Minibinder variants against 6-carboxy-5,6,7,8-tetrahydropterin synthase

The target was 6-carboxy-5,6,7,8-tetrahydropterin synthase from Escherichia coli O157:H7.

Target sequence: MMSTTLFKDFTFEAAHRLPHVPEGHKCGRLHGHSFMVRLEITGEVDPHTGWIIDFAELKAAFKPTYERLDHHYLNDIPGLENPTSEVLAKWIWDQVKPVVPLLSAVMVKETCTAGCIYRGE

Starting binder sequence: SNYDKRKALKAFKKVVDLLESGDLSKKVKKKIDKNFETFAIYGVRDYEINLNGQKKLEKLYAKYKGGLSKKDKKFFKRLASDGEFLAEDAKKDQ

In silico complex, binder last:
């Protein structure tokens, strides 16, 4: 039986700055983004329901993490003092994986064309 | 949203009030920065709000620069530069 990956995208609004970039780099300045987060879930499709997990359940599992991020200054959140896409993706993974065991990836995009995918260790 | 716009404008008004107070002590600068963070958060994607904020900060700097210490000029200029950057980023989201 082949595994299937499904995904759910979330958008949140936040501000951040990257404190360790070279002097004069624009990312060291305060800036706000609409961040996109994709959660990927990989597992076997349930032969009765036809799905891997209910999307409503996934949304509910992510909600506490979402509320910590949405409309916040990321640098004030413990663990996000240097909030690059890479750090944020791993941080989200660490928050969500314990409650969503089938989580297989976290993607963070700050722009339409670039992002980071974290798949765990 | 109308809520986000109202929150951004309220935070920006506080920034302006603090800049006009004539007191740029470390404590007041921290309050300015926290309110400016709120403005940045709630003004995301709103080009008009960010453009108006940029223009207001530039106008305030021109008005008050003659009475500012070198250190306070640097703070004020950084704030105005951040306002310009926020407006440029919002324009890209149009």

All structures and outcomes were computed rather than measured, with each effect drawn from a comparison of predicted interfaces.

Trial 1 combined E37K in the binder's helix 2 with F85T and L86I in helix 4, which made predicted binding about the same. The mutations reversed a charge, removed an aromatic ring and reshaped a hydrophobic side chain. Neither this variant nor the start could be placed reliably on the target, so there were no contacts to compare. The start remained the incumbent, the design on which the next mutations were made.

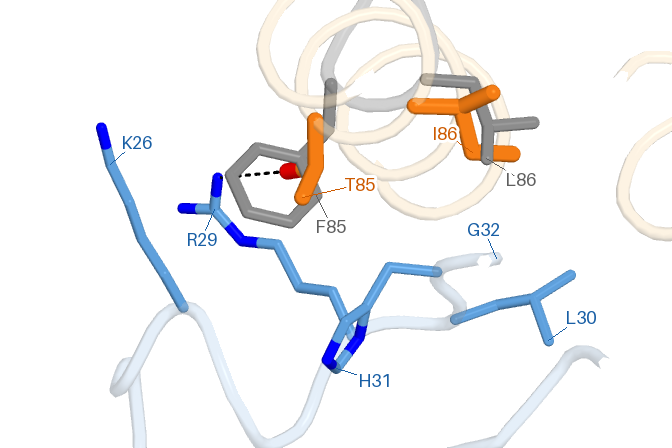
F85T and L86I with target Lys26, Arg29, Leu30, His31 and Gly32, showing old side chains in gray, new ones in orange and target residues in blue. Dashes in these pictures mark polar contacts in a single prediction; the text follows the consensus of the predictions, so the two can differ.

In trial 2, the K34R, Y42N, V44K variant seemed, by prediction, to bind less strongly than the incumbent. All three sites lay in helix 2. Trading tyrosine and valine for more polar residues may have removed useful packing surface, but without a dependable complex this was only a guess. The mutations were dropped.

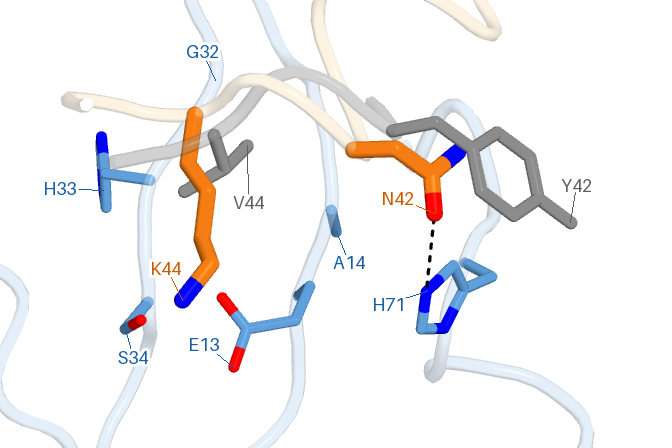
V44K and Y42N with target Glu13, Ala14, Gly32, His33, Ser34 and His71.

Trial 3 introduced A40W in helix 2 and F85T in helix 4; relative to the incumbent, predicted binding deteriorated. One helix gained a bulky aromatic side chain while the other lost one. The binder's placement was still uncertain, so contacts offered no explanation, and the start was retained.

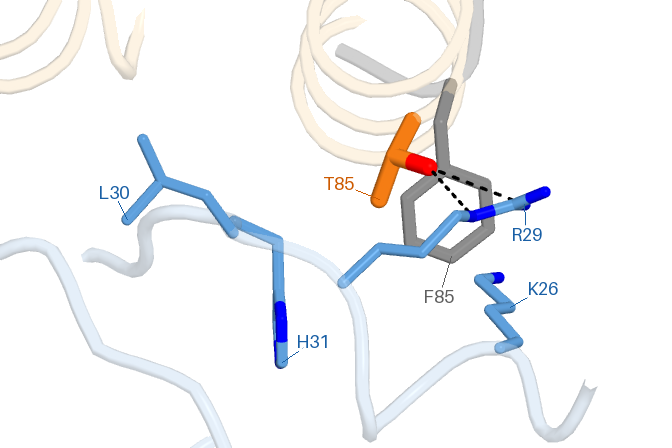
F85T with target Lys26, Arg29, Leu30 and His31.

Carrying E37R in helix 2 and S81D and F85T in helix 4, the trial 4 binder was predicted to bind far better than the incumbent. A well-defined complex appeared. Binder Arg37 lay against target Tyr73, while binder Asp81 and Thr85 met target Arg29, and the threonine hydrogen-bonded to the backbone of target Leu30. An acid and a small polar residue plausibly suited this arginine-bearing loop. F85T had brought no gain in earlier combinations, however, and no mutation could be credited alone. All three were carried forward.

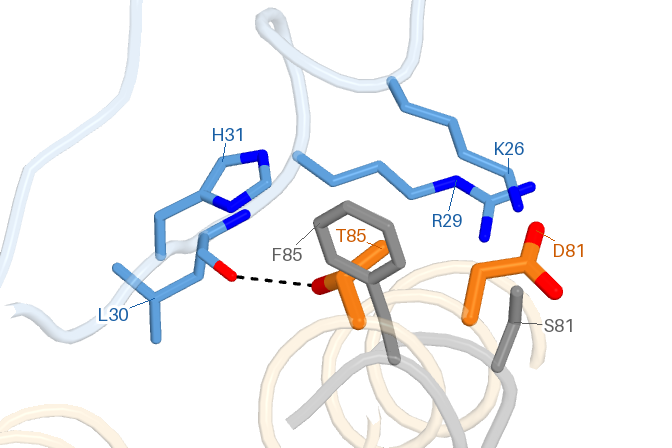
F85T and S81D with target Lys26, Arg29, Leu30 and His31.

When D82G and D89T, both in helix 4, were modeled in trial 5, the complex was greatly destabilized. Binder Asp82 had formed a salt bridge with target Arg17 and a hydrogen bond to the backbone of target Leu30. Binder Asp89 had hydrogen-bonded to the target's His31 and Gly32 backbone. Losing both carboxylates probably removed polar anchors, and glycine may also have loosened the helix. The variant had no reliable placement and was discarded.

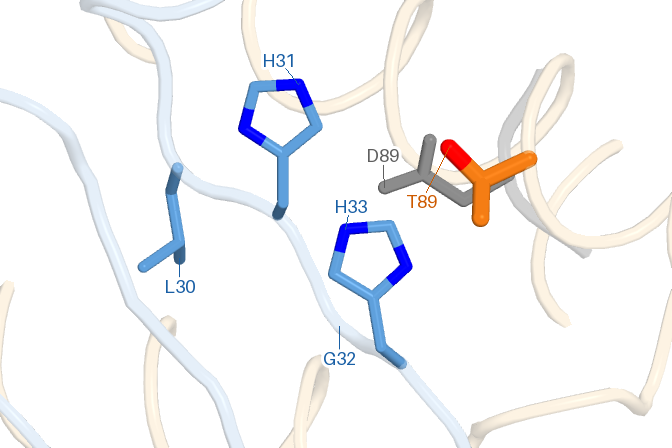
D89T with target Leu30, His31, Gly32 and His33.

For trial 6, the model suggested that I41R and V44Y in helix 2 severely hindered recognition of the target. Binder Ile41 had nestled among target Ala15, His71, His72 and Tyr73, and binder Val44 against the target's strand residues Glu13, Gly32, His33 and Ser34. The longer, more polar replacements probably did not fit where compact hydrophobic groups had sat. The complex became ill-defined, and the incumbent stayed.

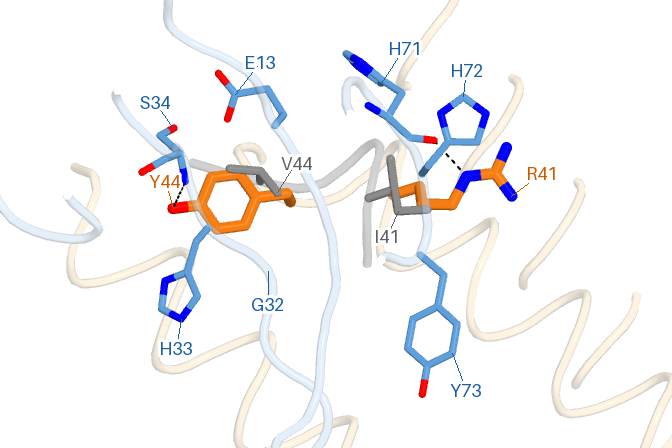
I41R and V44Y with target Glu13, Gly32 to Ser34 and His71 to Tyr73.

In trial 7, R37W and V44Y in helix 2, together with E88W in helix 4, made predicted binding much weaker. Large aromatics replaced the binder arginine beside target Tyr73, the valine on the target's strands and the glutamate that had formed a salt bridge with target Lys26. No trustworthy arrangement remained, and the mutations were not kept. V44Y had now featured in two large losses, which cast suspicion on it without isolating its effect.

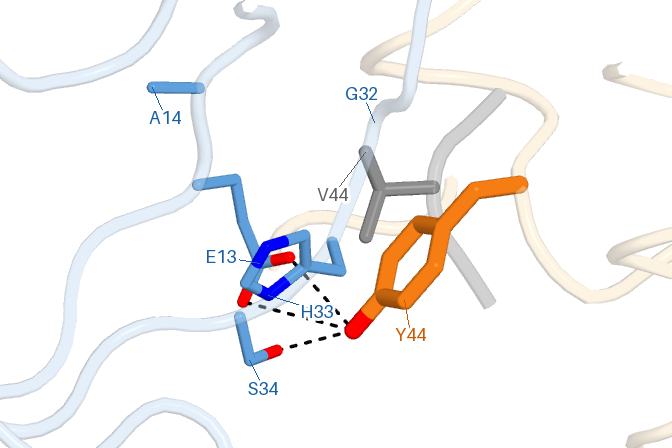
V44Y with target Glu13, Ala14, Gly32, His33 and Ser34.

The trial 8 variant, with R37W and A40F in helix 2 and D93E in helix 4, seemed in the model to bind far less strongly than the incumbent. Previously, binder Arg37 and Ala40 had touched target Tyr73 and Leu30, respectively. Both new aromatics reached target Ala15 and Leu30, the tryptophan also meeting target His72 and Tyr73 and the phenylalanine target His31. Binder Asp93 had grazed target Gly32 to Ser34, whereas its replacement formed a salt bridge with target Arg29. These contacts belonged to a different binding arrangement, suggesting that added bulk had displaced the binder from a better fit. The incumbent was retained.

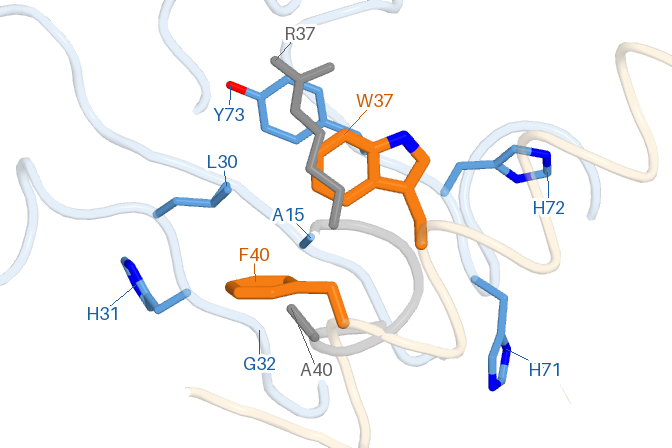
R37W and A40F with target Ala15, Leu30 to Gly32 and His71 to Tyr73.

Trial 9 introduced Y42L in helix 2 with L86W and D89W in helix 4; relative to the incumbent, predicted binding deteriorated sharply. Binder Tyr42 had rested on target His71, and binder Leu86 on target Leu30 and His31. The tryptophans probably crowded the latter stretch, and neither could accept hydrogen bonds as binder Asp89 had. The variant could not be positioned with confidence and was dropped.

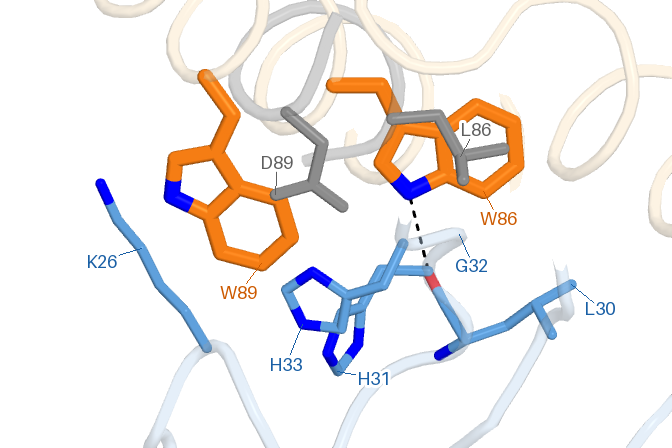
D89W and L86W with target Lys26 and Leu30 to His33.

Carrying R37E in helix 2 and D93Y in helix 4, the trial 10 binder was predicted to bind better than the incumbent. Where binder Asp93 had hardly reached the target, tyrosine lay against target Ser34 and hydrogen-bonded to its backbone. Binder Glu37, the starting residue restored, kept the contact with target Tyr73 but sat near the like charge of target Asp76. That aspartate gained a salt bridge from binder Lys34, perhaps offsetting the repulsion. Binder Asp4 also gained a hydrogen bond to target His71 and binder Thr85 a contact with target His31, while binder Ile41 left target Ala15. Both mutations were carried forward, their separate contributions unknown.

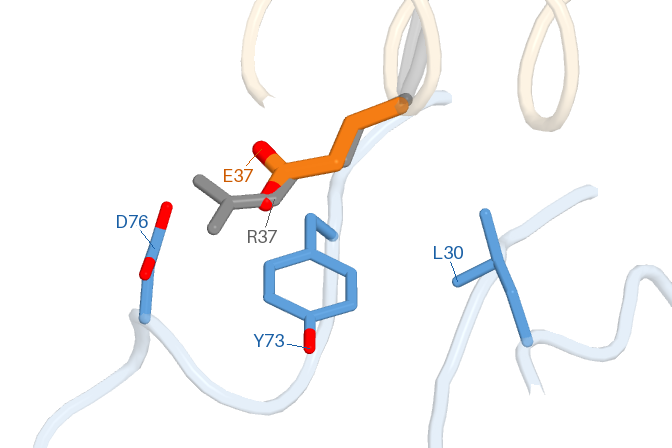
R37E with target Leu30, Tyr73 and Asp76.

When E37R and D89E were modeled in trial 11, the complex was destabilized. In helix 2, binder Arg37 still met target Tyr73, but the salt bridge from binder Lys34 to target Asp76 disappeared. In helix 4, the longer binder Glu89 hydrogen-bonded to target His33 in place of target His31 and the Gly32 backbone, and binder Lys92 lost its own bond to target His33. Either rearrangement could have been responsible. Neither mutation was kept.

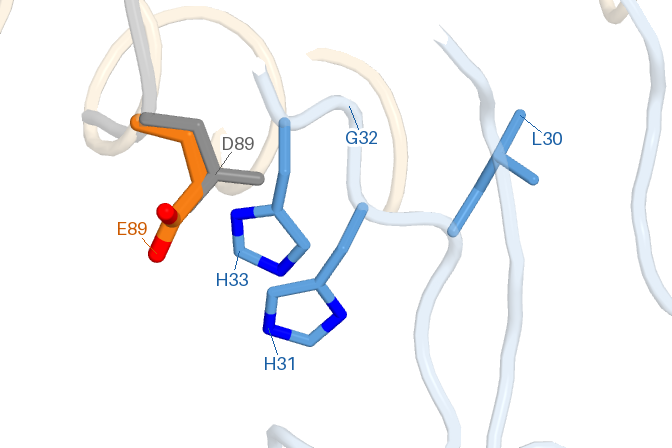
D89E with target Leu30, His31, Gly32 and His33.

For trial 12, the model suggested that D81K and K92H in helix 4 did not appreciably affect recognition. Binder Asp81 had formed a salt bridge with target Arg29; lysine kept contact but brought a like charge, and binder Glu84 lost its bridge to the same arginine. Binder His92 made no steady contact to replace the lysine's hydrogen bond to target His33. New packing, of binder Ile41 with target Ala15 and binder Tyr93 with target His33, may have compensated, or the lost interactions may have contributed little. The incumbent stayed.

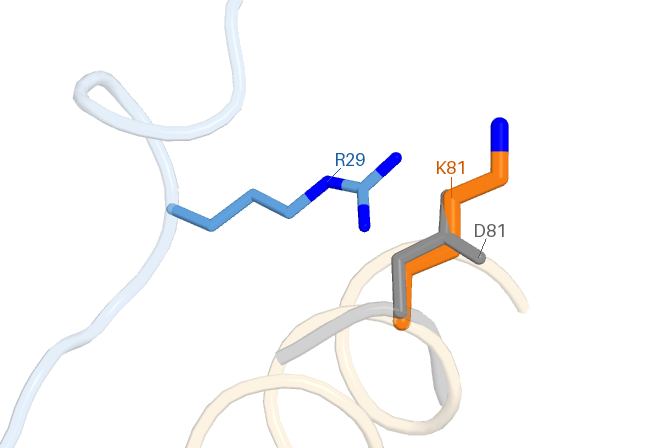
D81K with target Arg29.

In trial 13, F36M alone made predicted binding stronger. Binder Phe36, in helix 2, had leaned on target Leu30, whereas methionine only brushed it, so the contacts did not explain the gain. Possibly a slimmer, flexible side chain let the helix settle more comfortably beside the target loop. This variant became the incumbent.

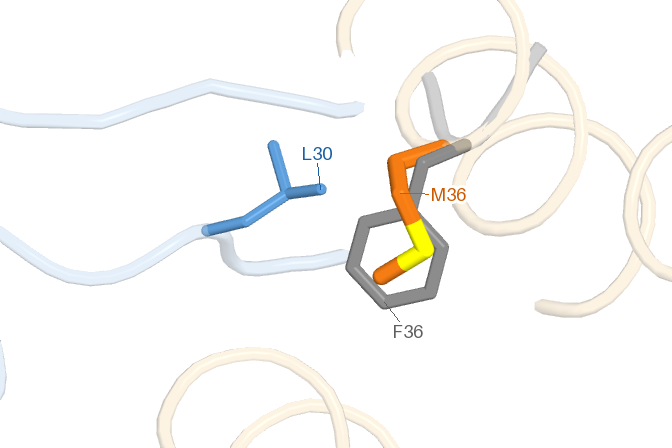
F36M with target Leu30.

The K74R, E84N variant of trial 14 seemed, by prediction, to bind about as strongly as the incumbent. Both sites lay in helix 4. Binder residue 74 only skimmed target Glu23 with either side chain, while binder Asn84 kept just a faint contact with target Arg29 in place of a salt bridge. As in trial 12, that bridge appeared dispensable. The mutations were not adopted.

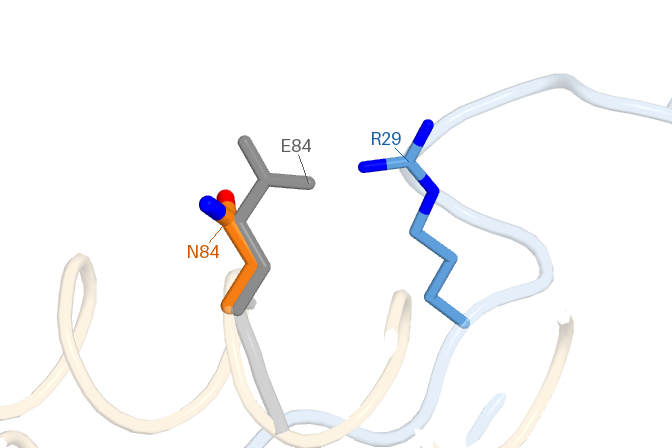
E84N with target Arg29.

Trial 15 introduced Y42L in helix 2 with E84S and D89E in helix 4; relative to the incumbent, predicted binding deteriorated greatly. Binder Leu42 scarcely reached target His71, where the tyrosine ring had rested, and binder Ser84 lost hold of target Arg29. Binder Glu89 touched target His31 and His33 without the aspartate's hydrogen bonds. Binder Ile41 also exchanged target Tyr73 for Ala14. Since the salt bridge at position 84 had seemed expendable, the other two mutations were the likelier causes. The incumbent was retained.

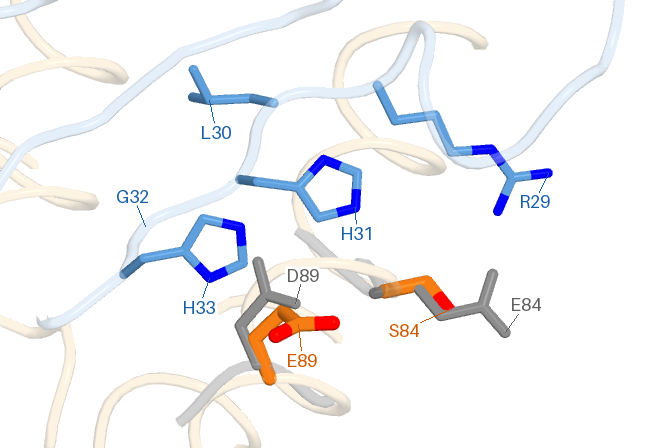
D89E and E84S with target Arg29 to His33.

Carrying only D89S in helix 4, the trial 16 binder was predicted to bind worse than the incumbent. Serine made marginal contact with target His31 and Gly32 and formed neither of the aspartate's hydrogen bonds. This isolated the value of binder Asp89, probably a matter of holding a carboxylate at a suitable distance from the strand. The aspartate stayed.

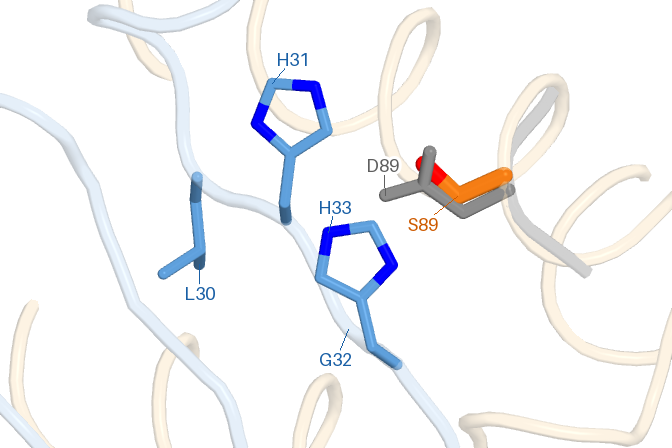
D89S with target Leu30, His31, Gly32 and His33.

When V44D in helix 2 and L86N in helix 4 were modeled in trial 17, the complex was strongly destabilized. Binder Asp44 kept much of the valine's footprint but brought a negative charge next to target Glu13. Binder Asn86 traded the leucine's packing against target Leu30 and His31 for a hydrogen bond to the target's Gly32 backbone. Binder Tyr93 gained a hydrogen bond to target Ser34, but binder Arg45 lost one, and binder Asp89 lost its bond to target His31. The new bonds apparently could not repay the repulsion and lost hydrophobic contact. The variant was dropped.

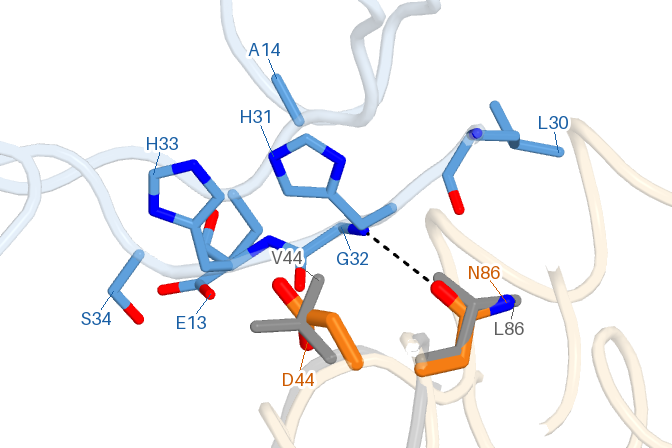
V44D and L86N with target Glu13, Ala14 and Leu30 to Ser34.

For trial 18, the model suggested that T85W in helix 4 greatly hindered recognition. Binder Thr85 had sat against target Arg29 and His31, hydrogen-bonding to the arginine. Tryptophan reached further, bonding instead to the target's His31 and Lys26 backbone. Meanwhile, binder Glu88 lost its salt bridge with target Lys26, binder Asp89 its bond to the target's Gly32 backbone, and binder Arg45 its packing against target Glu13. The large ring seemed to make contacts at the expense of the surrounding interface, and it was not kept.

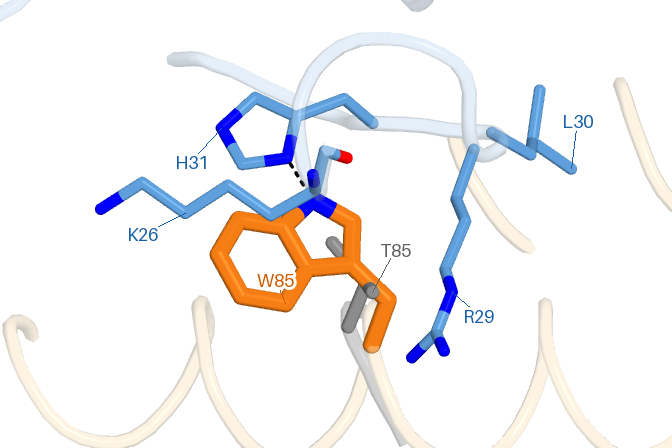
T85W with target Lys26, Arg29, Leu30 and His31.

The best design overall came from trial 13 and was predicted to bind far better than the start, in a confidently modeled complex. It carried F36M, S81D, F85T and D93Y, with position 37 back at glutamate.

Final binder sequence: SNYDKRKALKAFKKVVDLLESGDLSKKVKKKIDKNMETFAIYGVRDYEINLNGQKKLEKLYAKYKGGLSKKDKKFFKRLADDGETLAEDAKKYQ

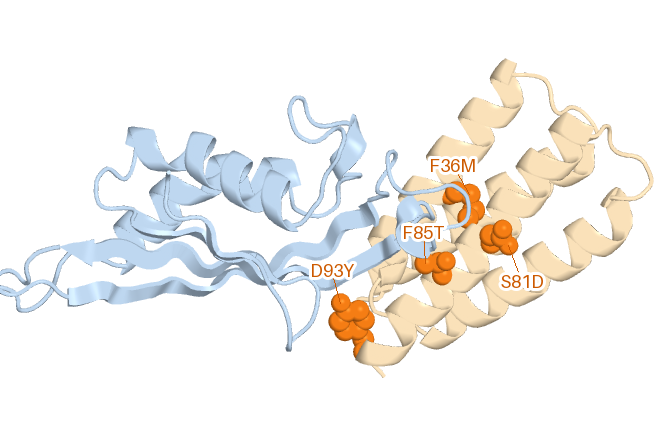
The whole final complex, with the target pale blue, the binder pale orange and side chains that differ from the start as orange spheres.

In the binder's helix 2, the predictions favored modest hydrophobic side chains: Met36 and Ala40 near target Leu30, Ile41 against target Ala15 and His71 to Tyr73, and Val44 on the target's strands. Binder Tyr42 supplied a ring against target His71, and binder Lys34 paired with target Asp76. Of these, only position 36 was tested alone.

In helix 4, the clearest predicted preferences were for a small polar threonine at 85, beside target Arg29 and His31, and an aspartate at 89, bonding to target His31 and Gly32. Combined mutations also supported an acid at 82 for target Arg17, leucine at 86 for target Leu30 and His31, and tyrosine at 93 for target Ser34, with weaker evidence for an acid at 88 facing target Lys26. Binder positions 74, 81, 84 and 92 tolerated the substitutions tried once the interface had formed.

The predictions argued against large aromatics at binder positions 40, 44, 85, 86 and 89, against charges at 41 and 44, and against lengthening or shortening the side chain at 89. They favored close-fitting residues that preserved their neighbors' interactions, even over larger ones that touched more of the target.